# Design review: a nanobody against a clostridial WYL domain-containing protein

The target, a WYL domain-containing protein from Clostridia (possibly a single domain of it): MKVIAENVEMVAWFDHAGTPRPVRFRHRGTVVRVENIQEIRDERLAGQRIKLYRCQSIINEELKVYELKYELDSCKWYLWKG

The starting nanobody (VHH): QVQLQESGGGLVQPGGSLRLSCAASGGTSDYVQDSWVRQAPGEGREWVSSINTRSGRTFYADSVKGRFTIARDNVKNTLYLLMDSLKSDDTAVYYCAKTGGYFSSSKITHWGQGTQVTVSS

Backbone model:
Amino acid sequence: MKVIAENVEMVAWFDHAGTPRPVRFRHRGTVVRVENIQEIRDERLAGQRIKLYRCQSIINEELKVYELKYELDSCKWYLWKG
Amino acid sequence: QVQLQESGGGLVQPGGSLRLSCAASGGTSDYVQDSWVRQAPGEGREWVSSINTRSGRTFYADSVKGRFTIARDNVKNTLYLLMDSLKSDDTAVYYCAKTGGYFSSSKITHWGQGTQVTVSS
């Protein structure tokens, strides 16, 4: 995967414990639905607590794999790798 | 160009087991993962399971975790899906897929022809 590191608008679901799940985001004017989350990793990057989501979606008949990043302190979402 | 052919589908009772196979012919390089995706009549495609071609890591949809196992035989160039504890909700056409791409990639996905799995009493 290539590093993209693009800040994105995100619709996320937070459960009662405050744990986020990405639902859909906008990329270059197009809405991408997060169809499948294959893996979630909790990490620290440059001192920030982050969640990394390995995701998969079918986009125009193509099965695409990508990674989303959520920064817990800033509450910002990124299309991180893909 | 790779060609994919699924087999091993059939009619089975609830609680039963099946093993699906996906034989690939042609080159095996440049794929990032192999996947099983299913489609029930009148519904969209539902991802079932994937295996990363480099690391061998496996991923499963929540609906099949603990019941299905994805495996790959690199010598025979064959992808398997071992299905246990089958339920009526598992009834679908099952497709294998090989994808060459991540989000940024222009590589295409190769799809198989599908094999029918029917779970009914």

The site lay mostly on the target's β-strands. In the starting model, the binder's CDR3 ran along target residues Glu61 to Val65 and reached His27, Leu79 and Gly82. Its framework and CDR2 covered a neighbouring patch that included target Asn36, Gln38, Gln56 and Ile58. Residues are numbered sequentially along each chain, not by an antibody scheme.

Every structure and every effect on binding described here was computed, and none was measured. Each trial mutated the best design so far, called the template, and was compared with it.

## Trial 1: Gln33→Tyr

Gln33, in the binder's CDR1, hydrogen-bonded to target Gln56 and rested against Val65. With tyrosine in its place, the design was predicted to bind far worse, and the template was unchanged. The variant could not be placed reliably on the target. The ring may have been too bulky to fit while preserving the hydrogen bond.

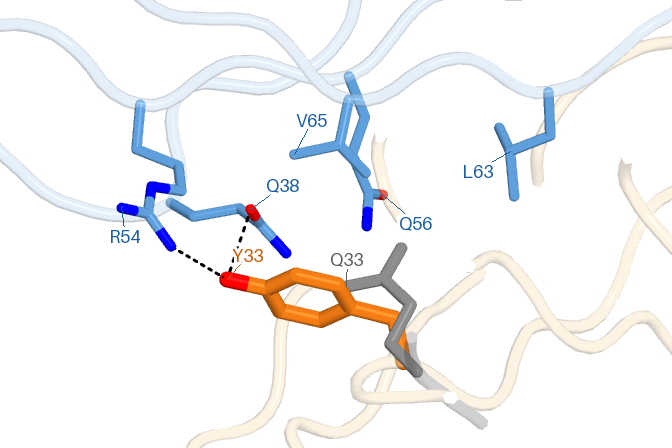
Gln33→Tyr near target Gln56, Leu63 and Val65, with the old side chain in gray, the new one in orange and target residues in blue. Only one of the repeated predictions is pictured each time, with dashes for its possible hydrogen bonds; some don't hold up in repeat predictions, and the text doesn't count them.

## Trial 2: Phe103→Ile

Phe103, in CDR3, lay against target His27 and Leu79. Isoleucine was predicted to be beneficial, and this design became the template.

Ile103 kept both contacts, added target Ile59, Lys64, Tyr66 and Gly82, and formed a backbone-to-backbone hydrogen bond with Val65. Binder Gly101 and Lys107 gained backbone hydrogen bonds to target Val65 and Lys64, respectively, and binder Ser50 bonded to target Gln56. Some packing by binder Gln33, Trp47 and Phe59 was lost. The smaller, β-branched side chain probably let the loop settle closer along the target strand.

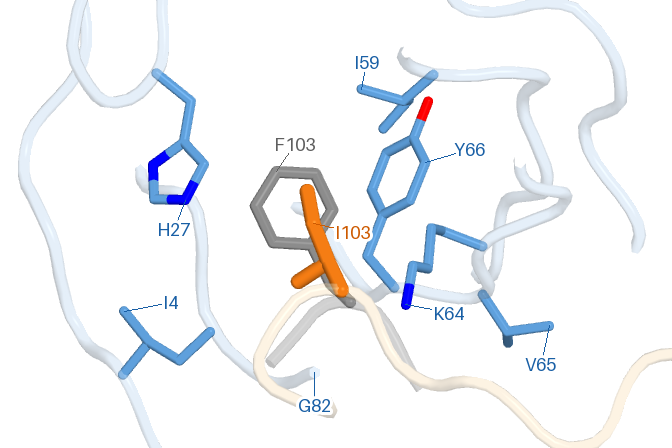
Phe103→Ile among target His27, Ile59, Lys64, Val65, Tyr66 and Gly82.

## Trial 3: Ile108→Tyr

Ile108, in CDR3, only grazed target Glu62. The tyrosine variant scored below the template and was dropped. Its position on the target was uncertain, and the loss of so marginal a contact does not explain the result.

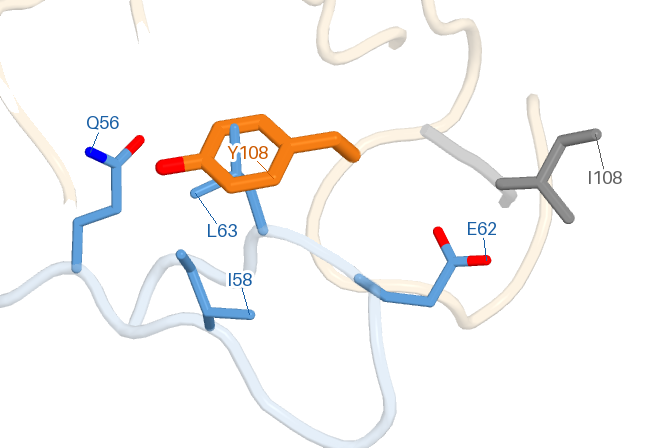
Ile108→Tyr laid onto the template's pose, near target Glu62 and Leu63.

## Trial 4: Thr99→Trp

Thr99, at the base of CDR3, touched target Leu63 and hydrogen-bonded to its backbone. With tryptophan, predicted affinity increased greatly, and the mutation was carried forward.

Trp99 gave up that hydrogen bond and packed against target Val65. Binder Trp47 gained contact with target Ile58, and binder Phe59 with target Asn36, while binder Ile103 and Trp111 lost their packing on target Leu79 and Leu63. Covering the strand's hydrophobic surface with a broad indole ring was apparently worth more than the polar bond.

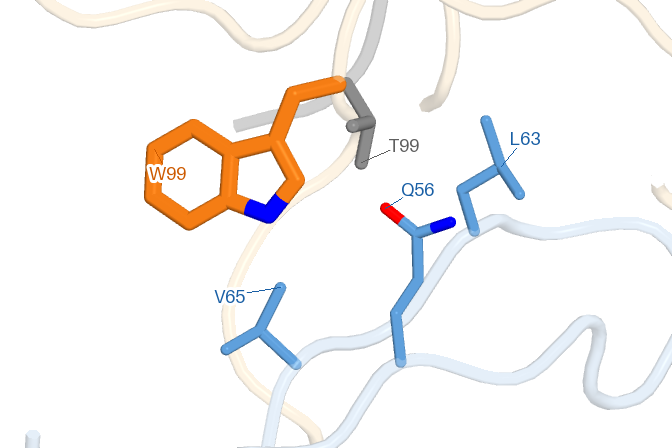
Thr99→Trp beside target Gln56, Leu63 and Val65.

## Trial 5: Ile108→Lys

Binder Ile108 still made only a glancing contact with target Glu62. Lysine was predicted to be strongly deleterious and was not kept. Despite its complementary charge, it formed no salt bridge with Glu62, and binder Trp47 lost contact with target Ile58. These small changes hardly account for the size of the drop.

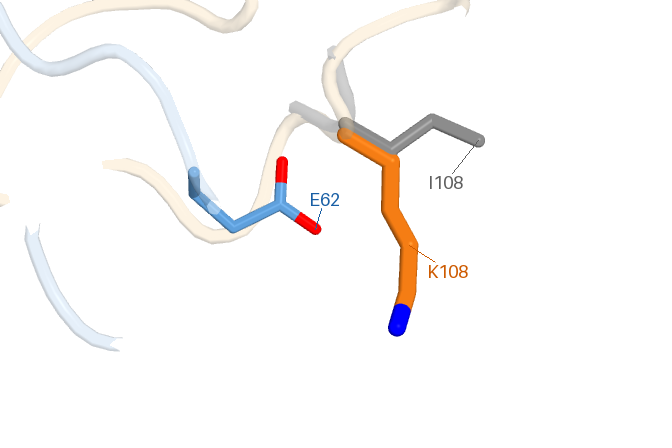
Ile108→Lys beside target Glu62.

## Trial 6: Arg57→Ser, Trp99→Ser and Ile103→Leu

Arg57, in CDR2, hydrogen-bonded to the backbone of target Gln38. Binder Trp99 covered target Val65, and binder Ile103 sat among target His27, Ile59, Lys64, Tyr66 and Gly82. The triple mutant was predicted to bind worse, so the template stood.

Ser57 made no lasting contact, and Ser99 bonded to the backbone of target Leu63, as threonine had. Leu103 kept the backbone bond to target Val65 but exchanged His27 and Ile59 for Leu79. Losing the indole is a plausible cause, although the three effects could not be separated.

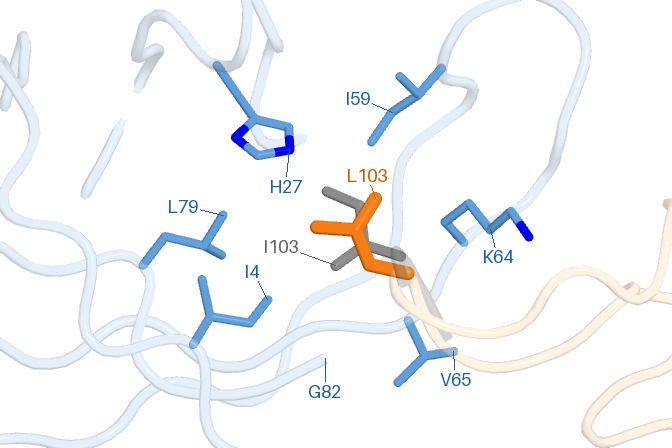
Ile103→Leu among target His27, Ile59, Lys64, Val65, Leu79 and Gly82.

## Trial 7: Ser104→Tyr

Ser104, in CDR3, lightly brushed target Ile4 and Gly82. Predicted affinity decreased with tyrosine, and serine stayed. Tyr104 packed against target Ile4 and Arg28 and hydrogen-bonded to His27 and Arg28, but binder Ile103 lost its contact with His27. The new interactions may have come at the cost of unseating that neighbour.

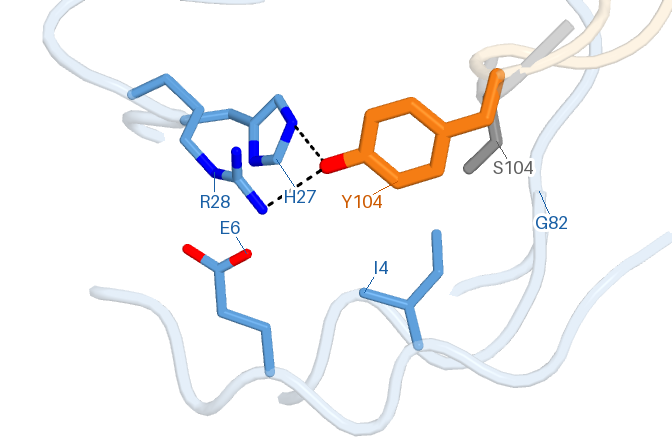
Ser104→Tyr near target Ile4, His27, Arg28 and Gly82.

## Trial 8: Ile103→Trp, Ser104→Leu and Lys107→Tyr

In CDR3, Ile103 occupied the patch around target Ile59 and Tyr66, Ser104 skimmed target Ile4 and Gly82, and the backbone of Lys107 bonded to target Lys64. The combination scored far below the template and was discarded. No dependable pose emerged. Three bulky replacements may have crowded the loop off the strand, but none can be blamed individually.

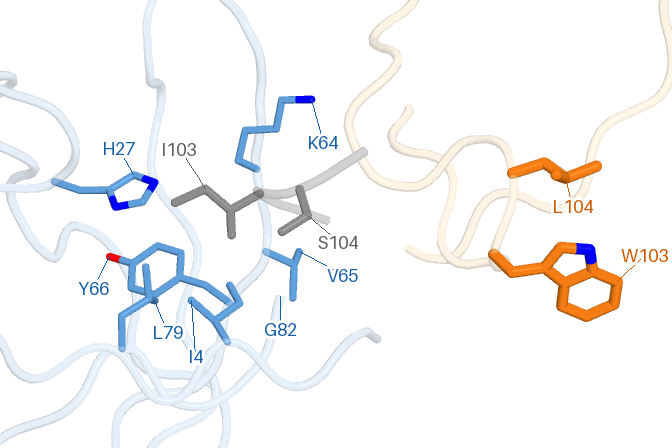
Ile103→Trp and Ser104→Leu laid onto the template's pose, near target Ile4, His27, Tyr66 and Leu79.

## Trial 9: Ser35→Ile, Gly101→Tyr and Tyr102→Gln

Ser35, in CDR1, lay just within reach of target Gln56 and Leu63. In CDR3, Gly101 paired with the backbone of target Val65, and Tyr102 leaned on target Met1, Val65 and Gly82. This variant was predicted to bind far worse and was set aside. Its binding mode was unresolved. Added bulk at two small positions, or the loss of the Tyr102 ring, could have been responsible.

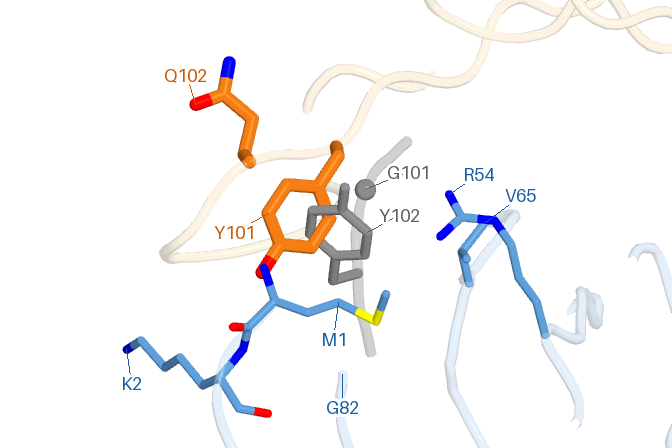
Gly101→Tyr and Tyr102→Gln laid onto the template's pose, near target Met1, Val65 and Gly82.

## Trial 10: Gly101→Asp

Binder Gly101, a backbone partner of target Val65, was next changed alone. Predicted affinity fell sharply, and glycine was retained.

The binder shifted on the target. Asp101 lost the pairing with Val65, instead touching target Met1 and Gly82 and bonding through its backbone to Lys64. Binder Val37 and Trp47 both came away from target Ile58. Close strand pairing here may need glycine's small size or flexibility, and the added charge may also have hurt.

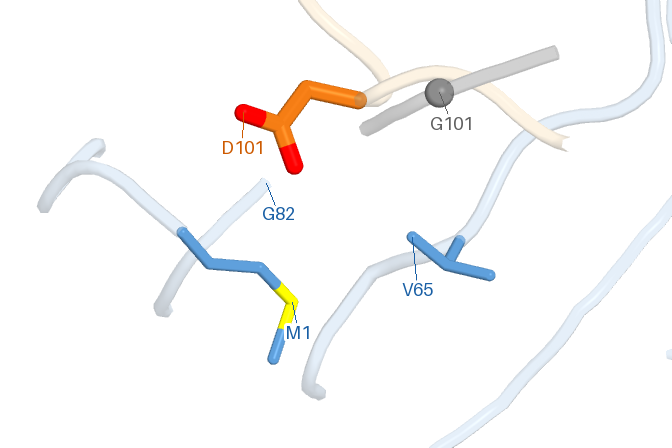
Gly101→Asp with target Met1, Val65 and Gly82.

## Trial 11: Ser35→Asp, Gly100→Pro and Ser105→Gly

Binder Ser35 had faint contacts with target Gln56 and Leu63. In CDR3, Gly100 grazed target Leu63, and the backbone of Ser105 bonded to target Lys64. Together the mutations were predicted to be highly deleterious, and none was kept. The complex was too uncertain to interpret. A partly buried charge or altered loop geometry are both possible explanations.

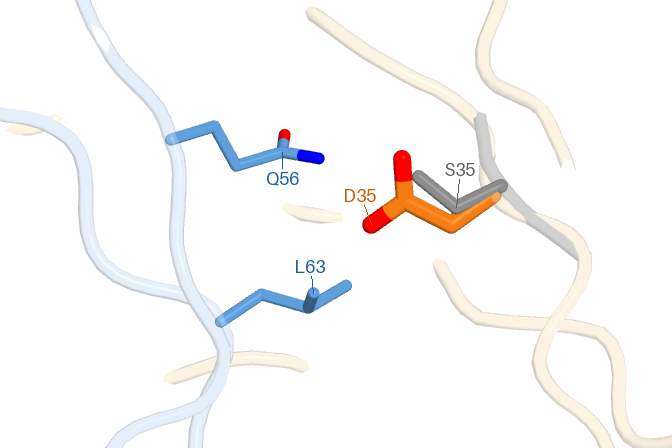
Ser35→Asp laid onto the template's pose, beside target Gln56 and Leu63.

## Trial 12: Ile108→Arg

Arginine replaced binder Ile108, at the fringe of target Glu62. The design scored below the template, which remained in place. Arg108 found no stable partner on the target, and binder Ile103 lost contact with target His27. The long side chain seemed to offer nothing to offset that loss.

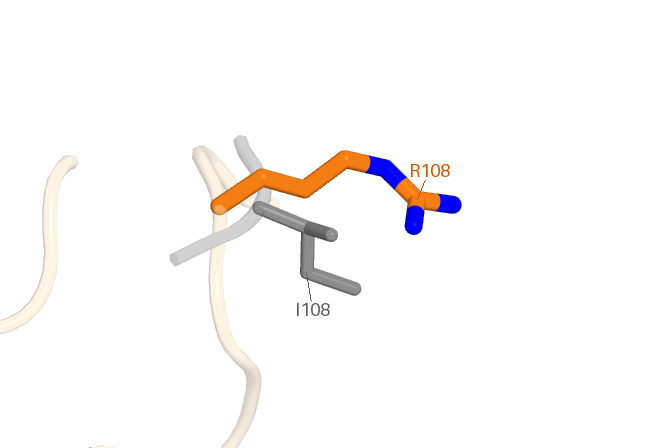
Ile108→Arg with the template laid onto the new pose, and no target residue near enough to be drawn.

## Trial 13: Val32→Thr, Arg57→Ala and Lys107→Arg

Val32, in CDR1, had no consistent target contact. Binder Arg57 bonded to the backbone of target Gln38, and the backbone of binder Lys107 bonded to target Lys64. The variant was predicted to bind better, and all three mutations entered the template.

Neither Thr32 nor Ala57 engaged the target steadily, while Arg107 preserved the backbone bond. Binder Trp111 regained its packing on target Leu63, and binder Ile103 lost its contact with Lys64. The Arg57 bond was evidently dispensable, but the contacts do not reveal which mutation helped.

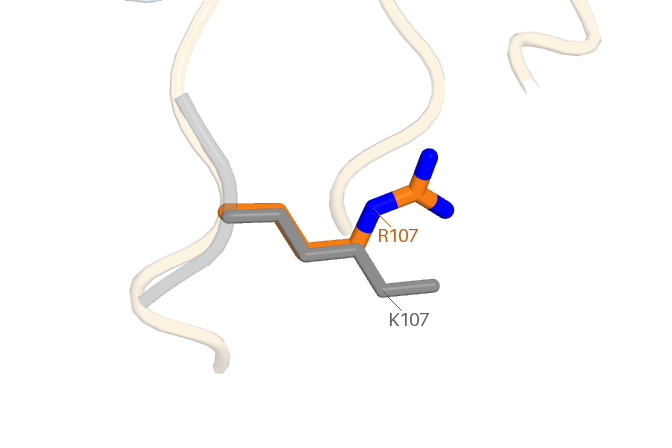
Lys107→Arg, with no target residue near enough to be drawn.

## Trial 14: Ile108→Lys

In the new template, Ile108 again scarcely reached target Glu62. Lysine was predicted to be roughly neutral and was not adopted. This time it formed a salt bridge with Glu62, while binder Trp111 lost its packing on target Leu63. The contrast with trial 5 suggests that the mutation's effect depended on the surrounding sequence.

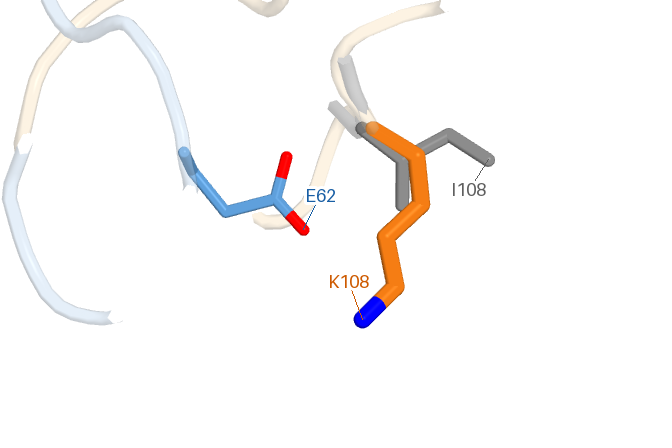
Ile108→Lys next to target Glu62.

## Trial 15: Ser50→Arg

Ser50, in CDR2, hydrogen-bonded to target Gln56. The arginine variant scored far below the template and was rejected. It had no trustworthy placement on the target. A long, charged side chain probably could not fit where serine had made a short polar contact.

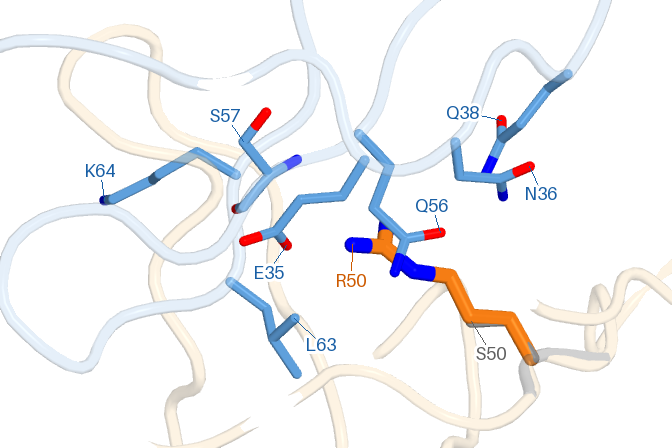
Ser50→Arg laid onto the template's pose, near target Asn36, Gln38, Gln56 and Leu63.

## Trial 16: Ile108→Arg

Binder Ile108, still in slight contact with target Glu62, was changed to arginine in this template too. Predicted affinity was essentially unchanged, so isoleucine stayed. Arg108 made a salt bridge with Glu62, and the other contacts held. Salt bridges at an interface's edge often barely repay the cost of displacing water, which may apply here.

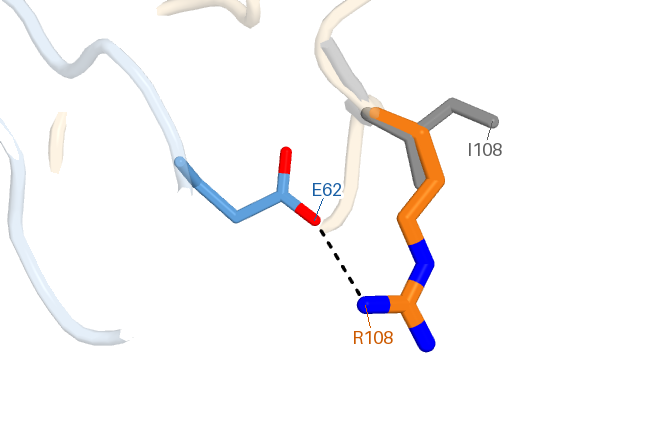
Ile108→Arg next to target Glu62.

## Trial 17: Tyr31→Leu, Trp99→Ser and Ser106→Gly

Tyr31, in CDR1, had no persistent target contact. In CDR3, Trp99 by now lay across target Gln56, Leu63, Lys64 and Val65, and Ser106 brushed target Lys64. The design was predicted to bind worse, leaving the template as it was.

Ser99 made only a hydrogen bond to the backbone of target Leu63, and Leu31 and Gly106 made no steady contacts. Lost tryptophan packing would agree with trials 4 and 6, although the other two mutations may have contributed.

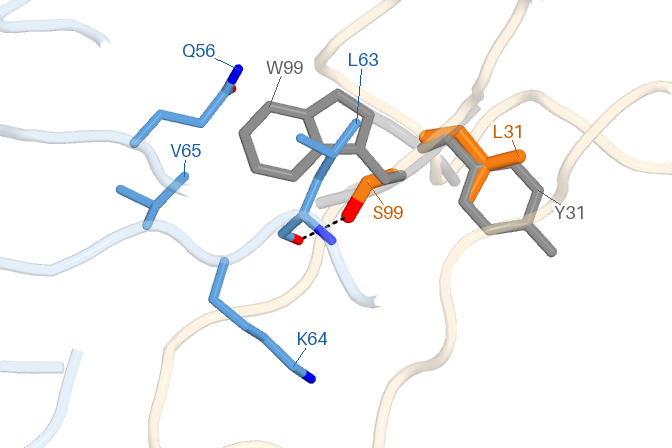
Trp99→Ser and Tyr31→Leu, with target Gln56, Leu63, Lys64 and Val65.

## The final design

The best design came from trial 13: QVQLQESGGGLVQPGGSLRLSCAASGGTSDYTQDSWVRQAPGEGREWVSSINTRSGATFYADSVKGRFTIARDNVKNTLYLLMDSLKSDDTAVYYCAKWGGYISSSRITHWGQGTQVTVSS

It carried Val32→Thr, Arg57→Ala, Thr99→Trp, Phe103→Ile and Lys107→Arg. It was predicted to bind far better than the starting nanobody, and its interface was modelled with confidence.

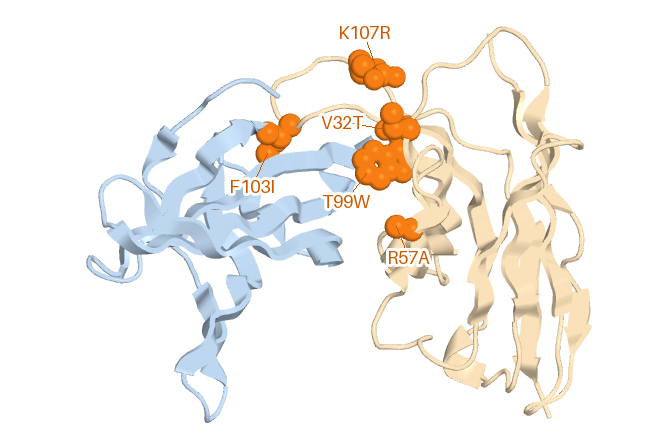
The final complex, with the target in pale blue, the binder in pale orange and side chains that differ from the start as orange spheres.

## What this target wants from a binder

The predictions favored a CDR3 lying closely along target Glu61 to Val65, held largely by backbone hydrogen bonds. Binder Gly101 and Ile103 paired with target Val65, and binder Ser105 and Arg107 bonded to target Lys64. Binder Thr109 engaged target Glu62 and Leu63, and framework Trp111 bonded to target Glu61.

Two binder side chains had support from single mutations. Position 99 favored a large aromatic, tryptophan, over target Leu63 and Val65. Position 103 favored a compact, branched hydrophobe, isoleucine, among target His27, Ile59 and Tyr66. Binder Tyr102 added packing near target Met1, while binder Val37, Trp47 and Phe59 covered the patch around target Asn36, Gln56 and Ile58, though those three were never varied.

The predictions also favored keeping binder Gly101, the small polar Ser50 and Ser104, and Gln33, where larger replacements all scored lower. At position 108, nothing tried improved on isoleucine, even with a salt bridge to target Glu62. In these models, the main thing to avoid was bulk or charge that risked disturbing the close fit against the target strands, even when it added contacts.